The starting design is a 63-residue minibinder that lays two helices against a response regulator of citrate/malate metabolism from Arcicella.

Target sequence: MDSYGILYENTILENQLIDYLDRITFLKREWSGSFDDVEKFLHEKPVDLLFISVESPPQEMIVLLEKLAFSNNTIVISSPKALPNFEKTLTPCIIEYIIRPLTFELVVSAIMKYSMKYD

Starting binder: MSLLEQVKRAFRRQFRVVMKIAMEELERKGGLTPEEKDEKLEAILEKFQRRFKDAERFIRRLQ

Predicted structure:
């Protein structure tokens, strides 16, 4: 069972992501929460995979995202408009970027990339 | 490595193969909306995952 956590930028929940991931039965959600609690979540319940959902991250959040991606297997979910602002900083560290709107195909493709690291 | 762990590793590898083939087949045929494609991929994954659960149950009975 591979565990994962979801971090979201604000109070906006990624309900569609949760719905799609619930269909993939070898994944287990350990937590879902905001960046304010990220260190608590990772310390208390480390995960195999980290989903990060962003809309318009400020510069200090981009620095945090880089540190998280360096230390964790990370998949980023972004709007089309936000991606160019941080892709250059994060690209070498990220397993995959998913551009909204989400589809099951996009989520499965990202999980396929993640699963290659176990081989 | 335990037999159960070997089955889980084989499942992850086969997951990639099955879903890649499915995605390529649906793209080649074309004519599907994103929603229709997702429905077919979900159905394929559900059948595949059922086989894994059956294999896992069988292994647990042998232990």
């Amino acid at each position: 069972m591979d565990s994962y956590g979801i971090l979201y930028e604000n109070t906006i929940l990624e309900n569609q992501l949760i719905d799609y991931l619930d269909r993939i039965t070898f994944l287990k959600r350990e937590w879902s929460g905001s960046f304010d609690d990220v260190e608590k979540f990772l310390h208390e319940k480390p995960v195999d995979l980290l989903f990060i959902s962003v809309e318009s991250p400020p510069q200090e959040m981009i620095v945090l995202l880089e540190k998280l991606a360096f230390s964790n297997n990370t998949i980023v979910i972004s709007s089309p408009k936000a991606l160019p602002n941080f892709e250059k900083t994060l690209t070498p560290c990220i397993i995959e970027y998913i551009i909204r709107p989400l589809t099951f195909e996009l989520v499965v493709s990202a999980i396929m990339k993640y699963s290659m690291k176990y081989d | 490595m335990s037999l159960l762990e070997q089955v889980k590793r084989a499942f992850r590898r086969q997951f990639r193969v099955v879903m890649k083939i499915a995605m390529e087949e649906l793209e080649r045929k074309g004519g599907l909306t994103p929603e229709e494609k997702d429905e077919k991929l979900e159905a394929i994954l559900e059948k595949f995952q059922r086989r894994f659960k059956d294999a896992e149950r069988f292994i647990r009975r042998l232990q």

The binder's first helix places Phe11, Phe15, Met19 and Met23 along a largely hydrophobic stretch of the target formed by Phe26, Val108, Ile111 and Met112, while its Arg12 and Arg16 pair with the target's Asp2 and Asp119. The second helix covers the target's Phe104 and reaches the charged Arg23 and Glu105. All structures and binding effects here are predictions from computer models, not measurements. Each mutant is made from, and compared with, the best design so far, called the reference.

The first mutant changes lysine 37 to arginine in the binder's second helix, where the lysine forms a salt bridge with the target's Glu105. Predicted affinity rises, and this becomes the reference. Arg37 makes the same bridge, so the contacts alone do not explain the gain, though its broad guanidinium group may meet the carboxylate more favorably.

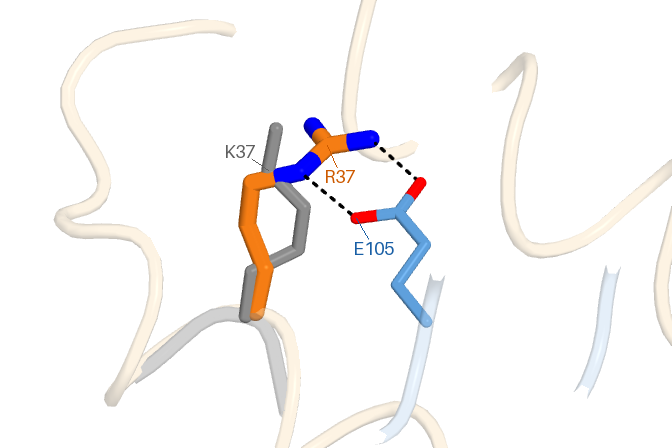
Lysine 37 to arginine beside the target's Glu105, with the old side chain in gray, the new one in orange and target residues in blue. Throughout, dashed lines are the polar contacts of just the one model drawn; a bond that most other predictions lack is treated as absent in the text.

In the first helix, lysine 8 to glutamate reverses the charge of a residue that only grazes the target's Met1. Predicted affinity is essentially unchanged, and the lysine stays. Glu8 has the same marginal contact, suggesting that this position is too peripheral for its charge to matter.

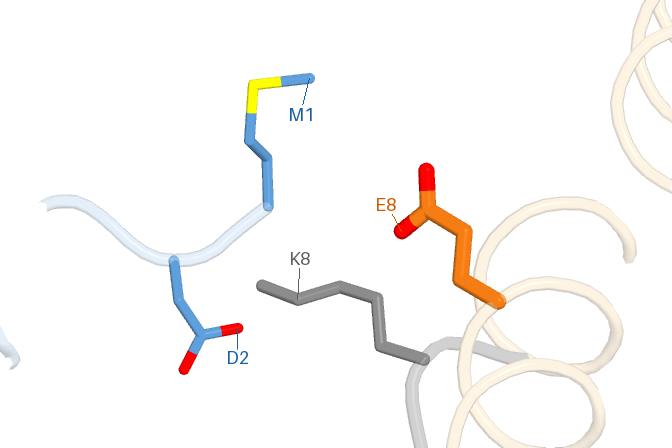
Lysine 8 to glutamate, with the target's Met1 and Asp2.

Phenylalanine 15 to valine shrinks a first-helix side chain that rests against the target's Phe26, Val108, Ile111 and Met112. The mutant is predicted to bind much more weakly and is set aside. Val15 reaches only Phe26. The binder's Met19 and Leu41 pick up contacts with Ile111 and Val108, but apparently cannot make up for the missing ring.

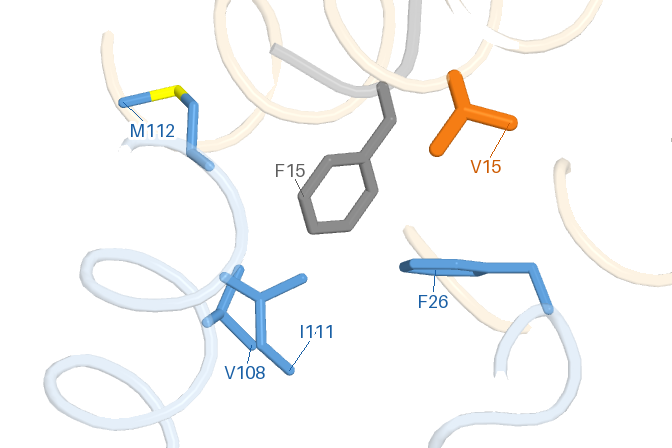
Phenylalanine 15 to valine among the target's Phe26, Val108, Ile111 and Met112.

In the second helix, glutamine 49 to tryptophan replaces a residue that lies against the target's Ile24 and Thr25 and hydrogen bonds to Thr25 and to the backbone at Arg23 and Thr25. Predicted affinity falls sharply, so the glutamine is kept. The model cannot place this mutant with confidence. A bulky indole probably cannot reproduce the hydrogen bonds that a slender amide makes along the backbone.

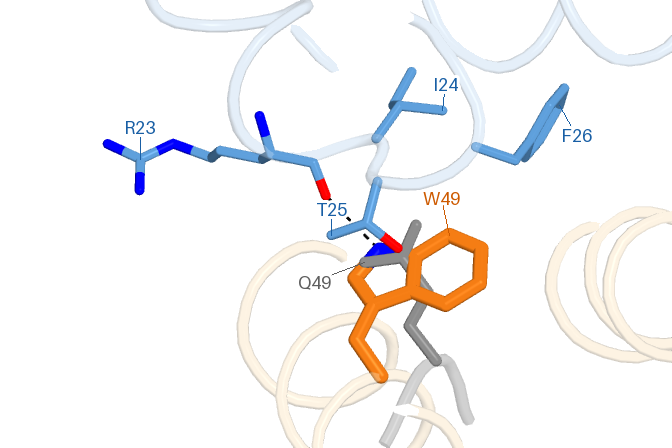
Glutamine 49 to tryptophan beside the target's Arg23, Ile24, Thr25 and Phe26.

Phenylalanine 15 to tyrosine adds a hydroxyl to the ring that sits among the target's Phe26, Val108, Ile111 and Met112. This is expected to be a far weaker binder, and the reference stands. No reliable bound arrangement emerges. The likely difficulty is that the hydroxyl needs both extra room and a hydrogen-bond partner in a snug, nonpolar site.

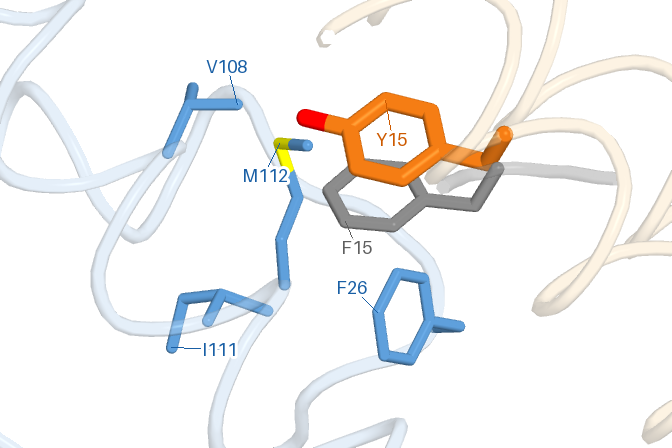
Phenylalanine 15 to tyrosine, overlaid on the reference pose, with the target's Phe26, Val108, Ile111 and Met112.

The next mutant combines proline 34 to glutamine with glutamate 42 to methionine, both in the second helix. Pro34 has no lasting contact with the target, whereas Glu42 lies against the target's Arg23 and Phe104 and forms a salt bridge with Arg23. Predicted affinity increases, and both replacements enter the reference. Gln34 touches the target's Thr103 and hydrogen bonds to Glu105. Met42 gives up the bridge but keeps its neighbors and adds the target's Tyr20. The new polar contact, the added nonpolar packing or both could be responsible, since neither replacement is tested alone.

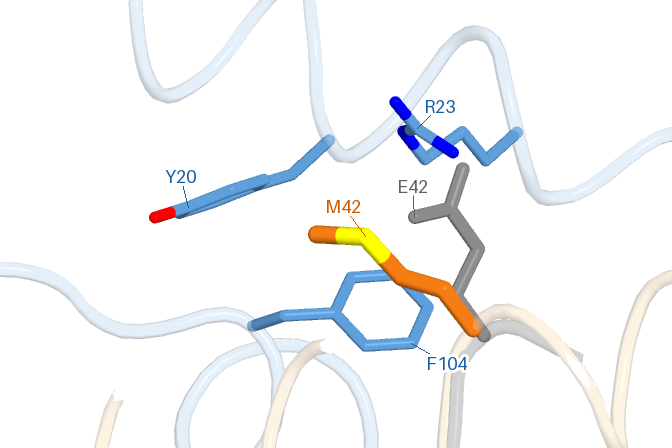
Glutamate 42 to methionine, with the target's Tyr20, Arg23 and Phe104.

Phenylalanine 11 to histidine puts a smaller, more polar ring at a first-helix position that contacts the target's Phe26. The mutant is predicted to bind more tightly and takes over as the reference. His11 touches Thr25 as well as Phe26, and the binder's Arg12 settles against the target's Asp2 and Ser115, although Arg16 and Met23 lose some packing on the target. Histidine may suit the boundary between an aromatic residue and a polar one.

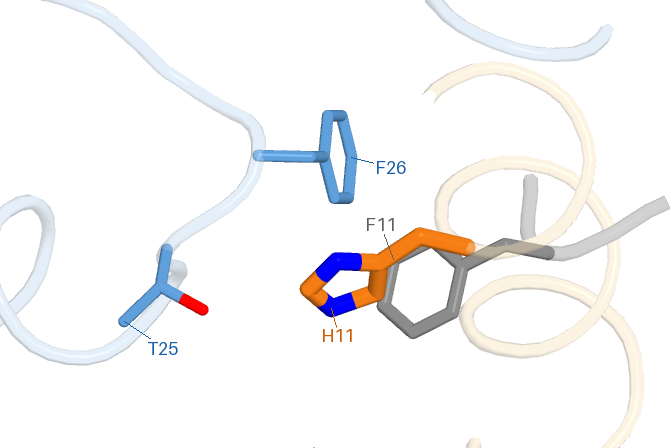
Phenylalanine 11 to histidine next to the target's Thr25 and Phe26.

Aspartate 38 to valine removes a second-helix carboxylate that lies against the target's Thr103 and Phe104 and accepts hydrogen bonds from the backbone of Phe104 and Glu105, despite being near the like charge of Glu105. Predicted affinity decreases, and the aspartate is retained. Val38 touches only Phe104, and the binder's Gln34 loses contact with Thr103. The backbone hydrogen bonds seem to be worth more than any relief from charge repulsion.

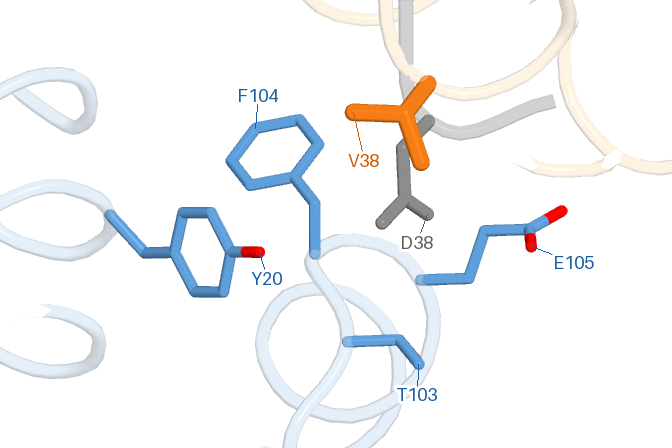
Aspartate 38 to valine, with the target's Tyr20, Thr103, Phe104 and Glu105.

Lysine 20 to leucine, in the first helix, comes together with leucine 45 to tryptophan, in the second. Lys20 touches the target's Met112, and Leu45 nestles against its Arg23, Ile24 and Phe104. Predicted affinity falls steeply, and neither replacement is adopted. Leu20 still meets Met112, while Trp45 trades the leucine's packing for a hydrogen bond to the Arg23 backbone. An oversized residue at 45 is therefore the likelier cause, although the two effects are not separated.

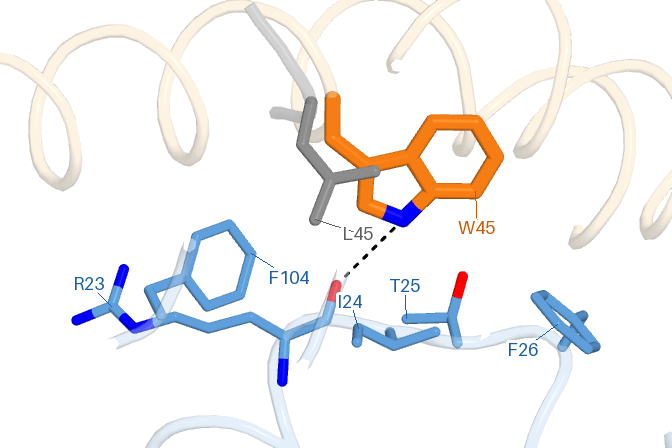
Leucine 45 to tryptophan, with the target's Arg23, Ile24, Thr25, Phe26 and Phe104.

Aspartate 38 to tyrosine puts a large aromatic group in place of the side chain that hydrogen bonds to the target's backbone at Phe104 and Glu105. The result is expected to be a weaker binder and is not kept. Like valine, Tyr38 contacts only Phe104, and the binder's Gln34 loses its hydrogen bond to Glu105. Both replacements suggest that packing is no substitute for a short acceptor aimed at the backbone.

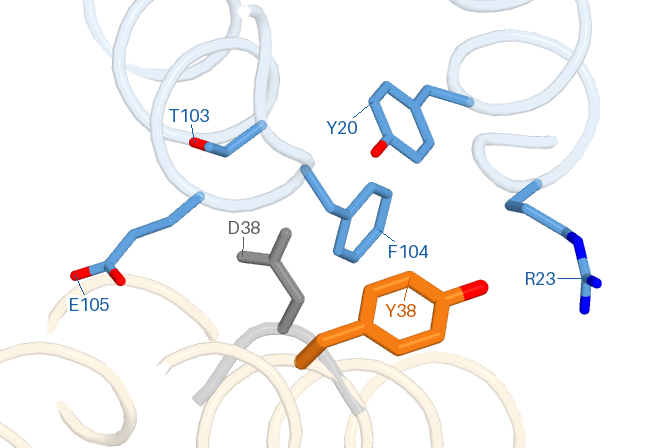
Aspartate 38 to tyrosine, with the target's Tyr20, Arg23, Thr103, Phe104 and Glu105.

Methionine 42 to valine shortens the binder side chain that spans the target's Tyr20, Arg23 and Phe104. Predicted affinity holds about level, and methionine remains in the reference. Val42 no longer reaches Tyr20 but keeps the others, and the binder's Glu46 forms a salt bridge with Arg23. Either the Tyr20 contact contributes little or the new bridge offsets its loss.

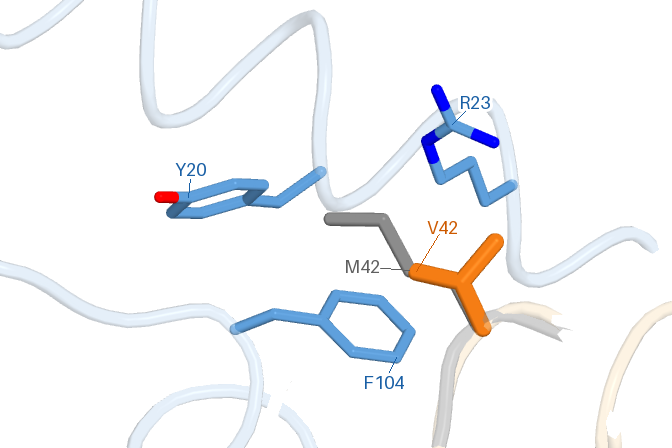
Methionine 42 to valine beside the target's Tyr20, Arg23 and Phe104.

Arginine 37 to aspartate reverses the charge of the binder residue paired with the target's Glu105. The mutant is predicted to bind far more weakly, so arginine stays. Its position on the target is too uncertain to read contacts from. Presumably attraction turns into repulsion, in a spot where the binder's Asp38 already brings negative charge close to Glu105.

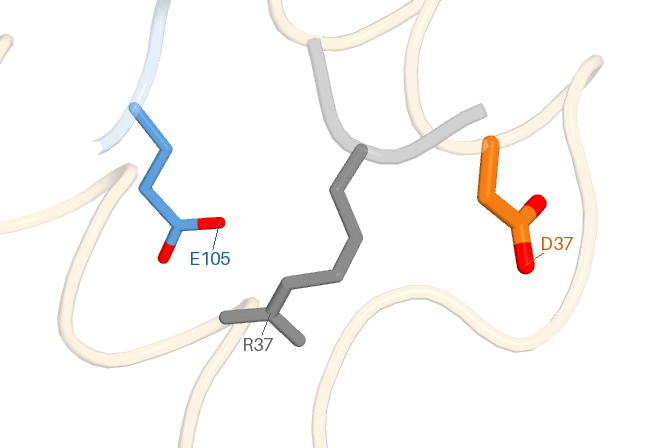
Arginine 37 to aspartate, overlaid on the reference pose, with the target's Glu105.

Phenylalanine 15 to methionine offers a flexible hydrophobic chain in place of the ring, which in the current reference touches the target's Ile24, Phe26, Val108, Ile111 and Met112. Predicted affinity decreases, and phenylalanine is retained. Met15 keeps only Phe26, and the binder's His11 and Arg12 also lose some packing. Taken with valine and tyrosine, this suggests that the site needs the shape of a flat, wholly nonpolar ring.

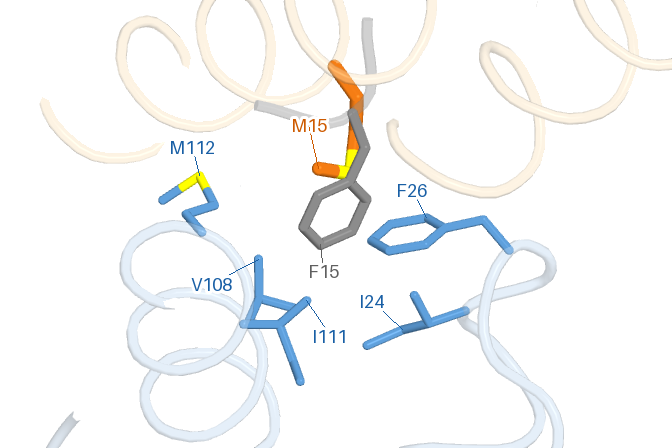
Phenylalanine 15 to methionine among the target's Ile24, Phe26, Val108, Ile111 and Met112.

Arginine 12 to lysine alters a first-helix residue that lies against the target's Asp2, Phe26 and Ser115 and forms salt bridges with Asp2 and Asp119. The mutant is predicted to bind about as tightly as the reference, which is left as it is. Lys12 preserves everything except the Asp119 bridge, which the binder's Arg9 takes over. Either positive side chain appears adequate, perhaps because a neighbor can fill in.

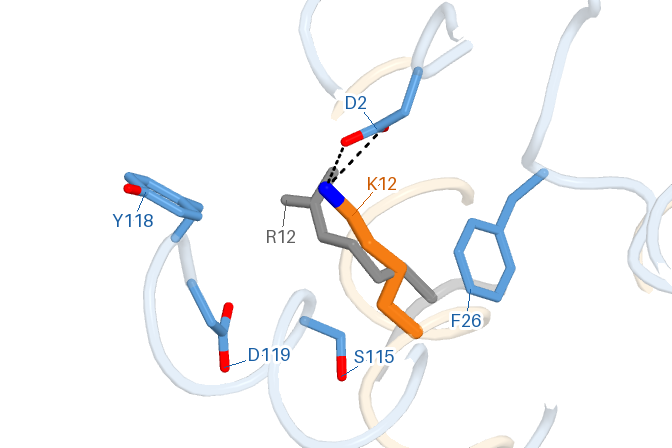
Arginine 12 to lysine, with the target's Asp2, Phe26, Ser115, Tyr118 and Asp119.

Leucine 41 to glutamate introduces a charge where the second helix presses on the target's Phe104 and Glu105. Predicted affinity falls greatly, and the leucine is kept. The model finds no convincing placement for the mutant. A carboxylate here would probably be shielded from water by an aromatic ring while also facing the negative charge of Glu105.

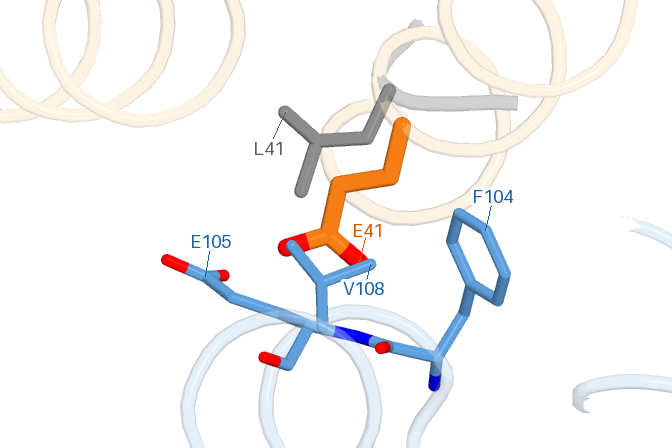
Leucine 41 to glutamate, overlaid on the reference pose, with the target's Phe104, Glu105 and Val108.

Lysine 20 to tyrosine changes the first-helix residue that touches the target's Met112. Predicted affinity barely moves, and the reference keeps its lysine. The binder's Tyr20 makes the same contact, as leucine did. The position looks tolerant, which adds to the suspicion that Trp45 caused the predicted loss in the earlier pair.

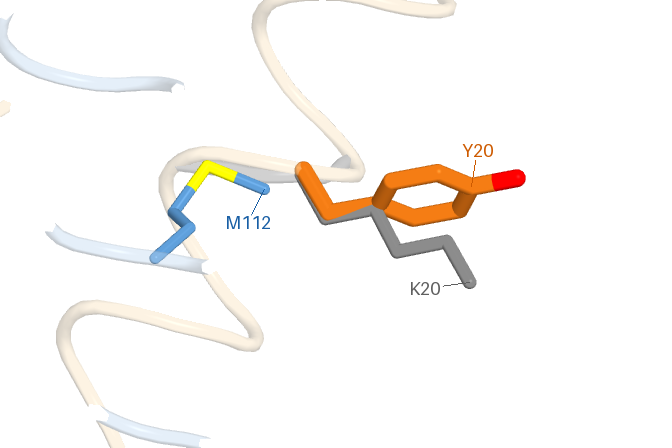
The binder's lysine 20 to tyrosine beside the target's Met112.

Arginine 16 to isoleucine is paired with arginine 37 to asparagine. In the first helix, Arg16 hydrogen bonds to the target's Ser115, lies against Met116 and forms a salt bridge with Asp119; in the second, Arg37 pairs with Glu105. Predicted affinity is about the same, and both arginines stay. Ile16 rests on Ser115 and Met116, Asn37 hydrogen bonds to Glu105, and the binder's Arg13 now bridges to Asp119. These substitute contacts may cover the losses, though opposing effects of the two replacements could also be cancelling.

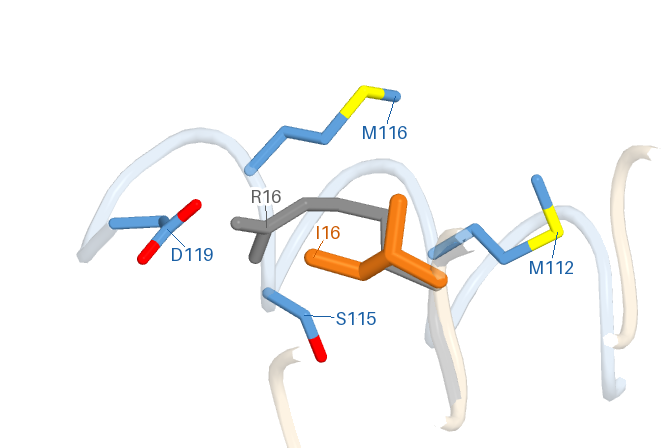
Arginine 16 to isoleucine, with the target's Met112, Ser115, Met116 and Asp119.

The best design overall carries phenylalanine 11 to histidine, proline 34 to glutamine, lysine 37 to arginine and glutamate 42 to methionine. It is predicted to bind much more tightly than the starting design, and its interface is modelled with confidence.

Final binder: MSLLEQVKRAHRRQFRVVMKIAMEELERKGGLTQEERDEKLMAILEKFQRRFKDAERFIRRLQ

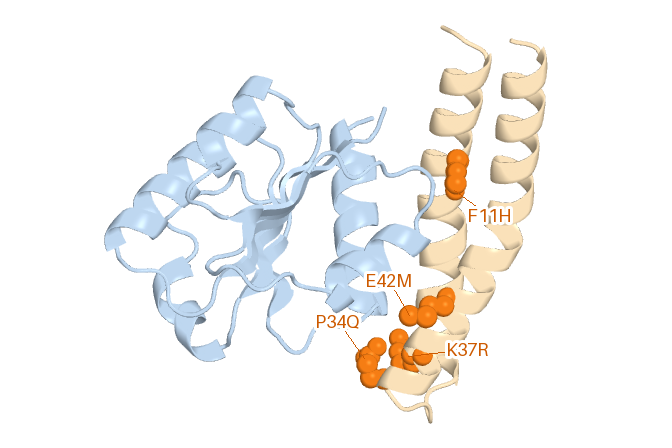
The final complex, with the target in pale blue, the binder in pale orange and the side chains that differ from the start as orange spheres.

For this target, the predictions favor a closely fitted hydrophobic core. Binder position 15 calls for phenylalanine against the target's Phe26, Val108, Ile111 and Met112, with smaller, more flexible or hydroxylated alternatives all disfavored. Leucines at 41 and 45 cover the target's Phe104; avoid a negative charge at 41 and probably a bulky ring at 45.

Around that core, the predictions favor polar side chains that hydrogen bond to the target's backbone, namely Asp38 and Gln49, over nonpolar or aromatic replacements. Facing the target's Glu105, position 37 does well with arginine and may accept a neutral hydrogen-bond donor, but aspartate should be avoided. Histidine is preferred to phenylalanine at 11, and Gln34 with Met42 is favored as a pair, with valine also tolerated at 42. Binder positions 8 and 20 leave more freedom, and lysine can serve at 12, in a region where several positive binder residues can take turns pairing with the target's Asp119.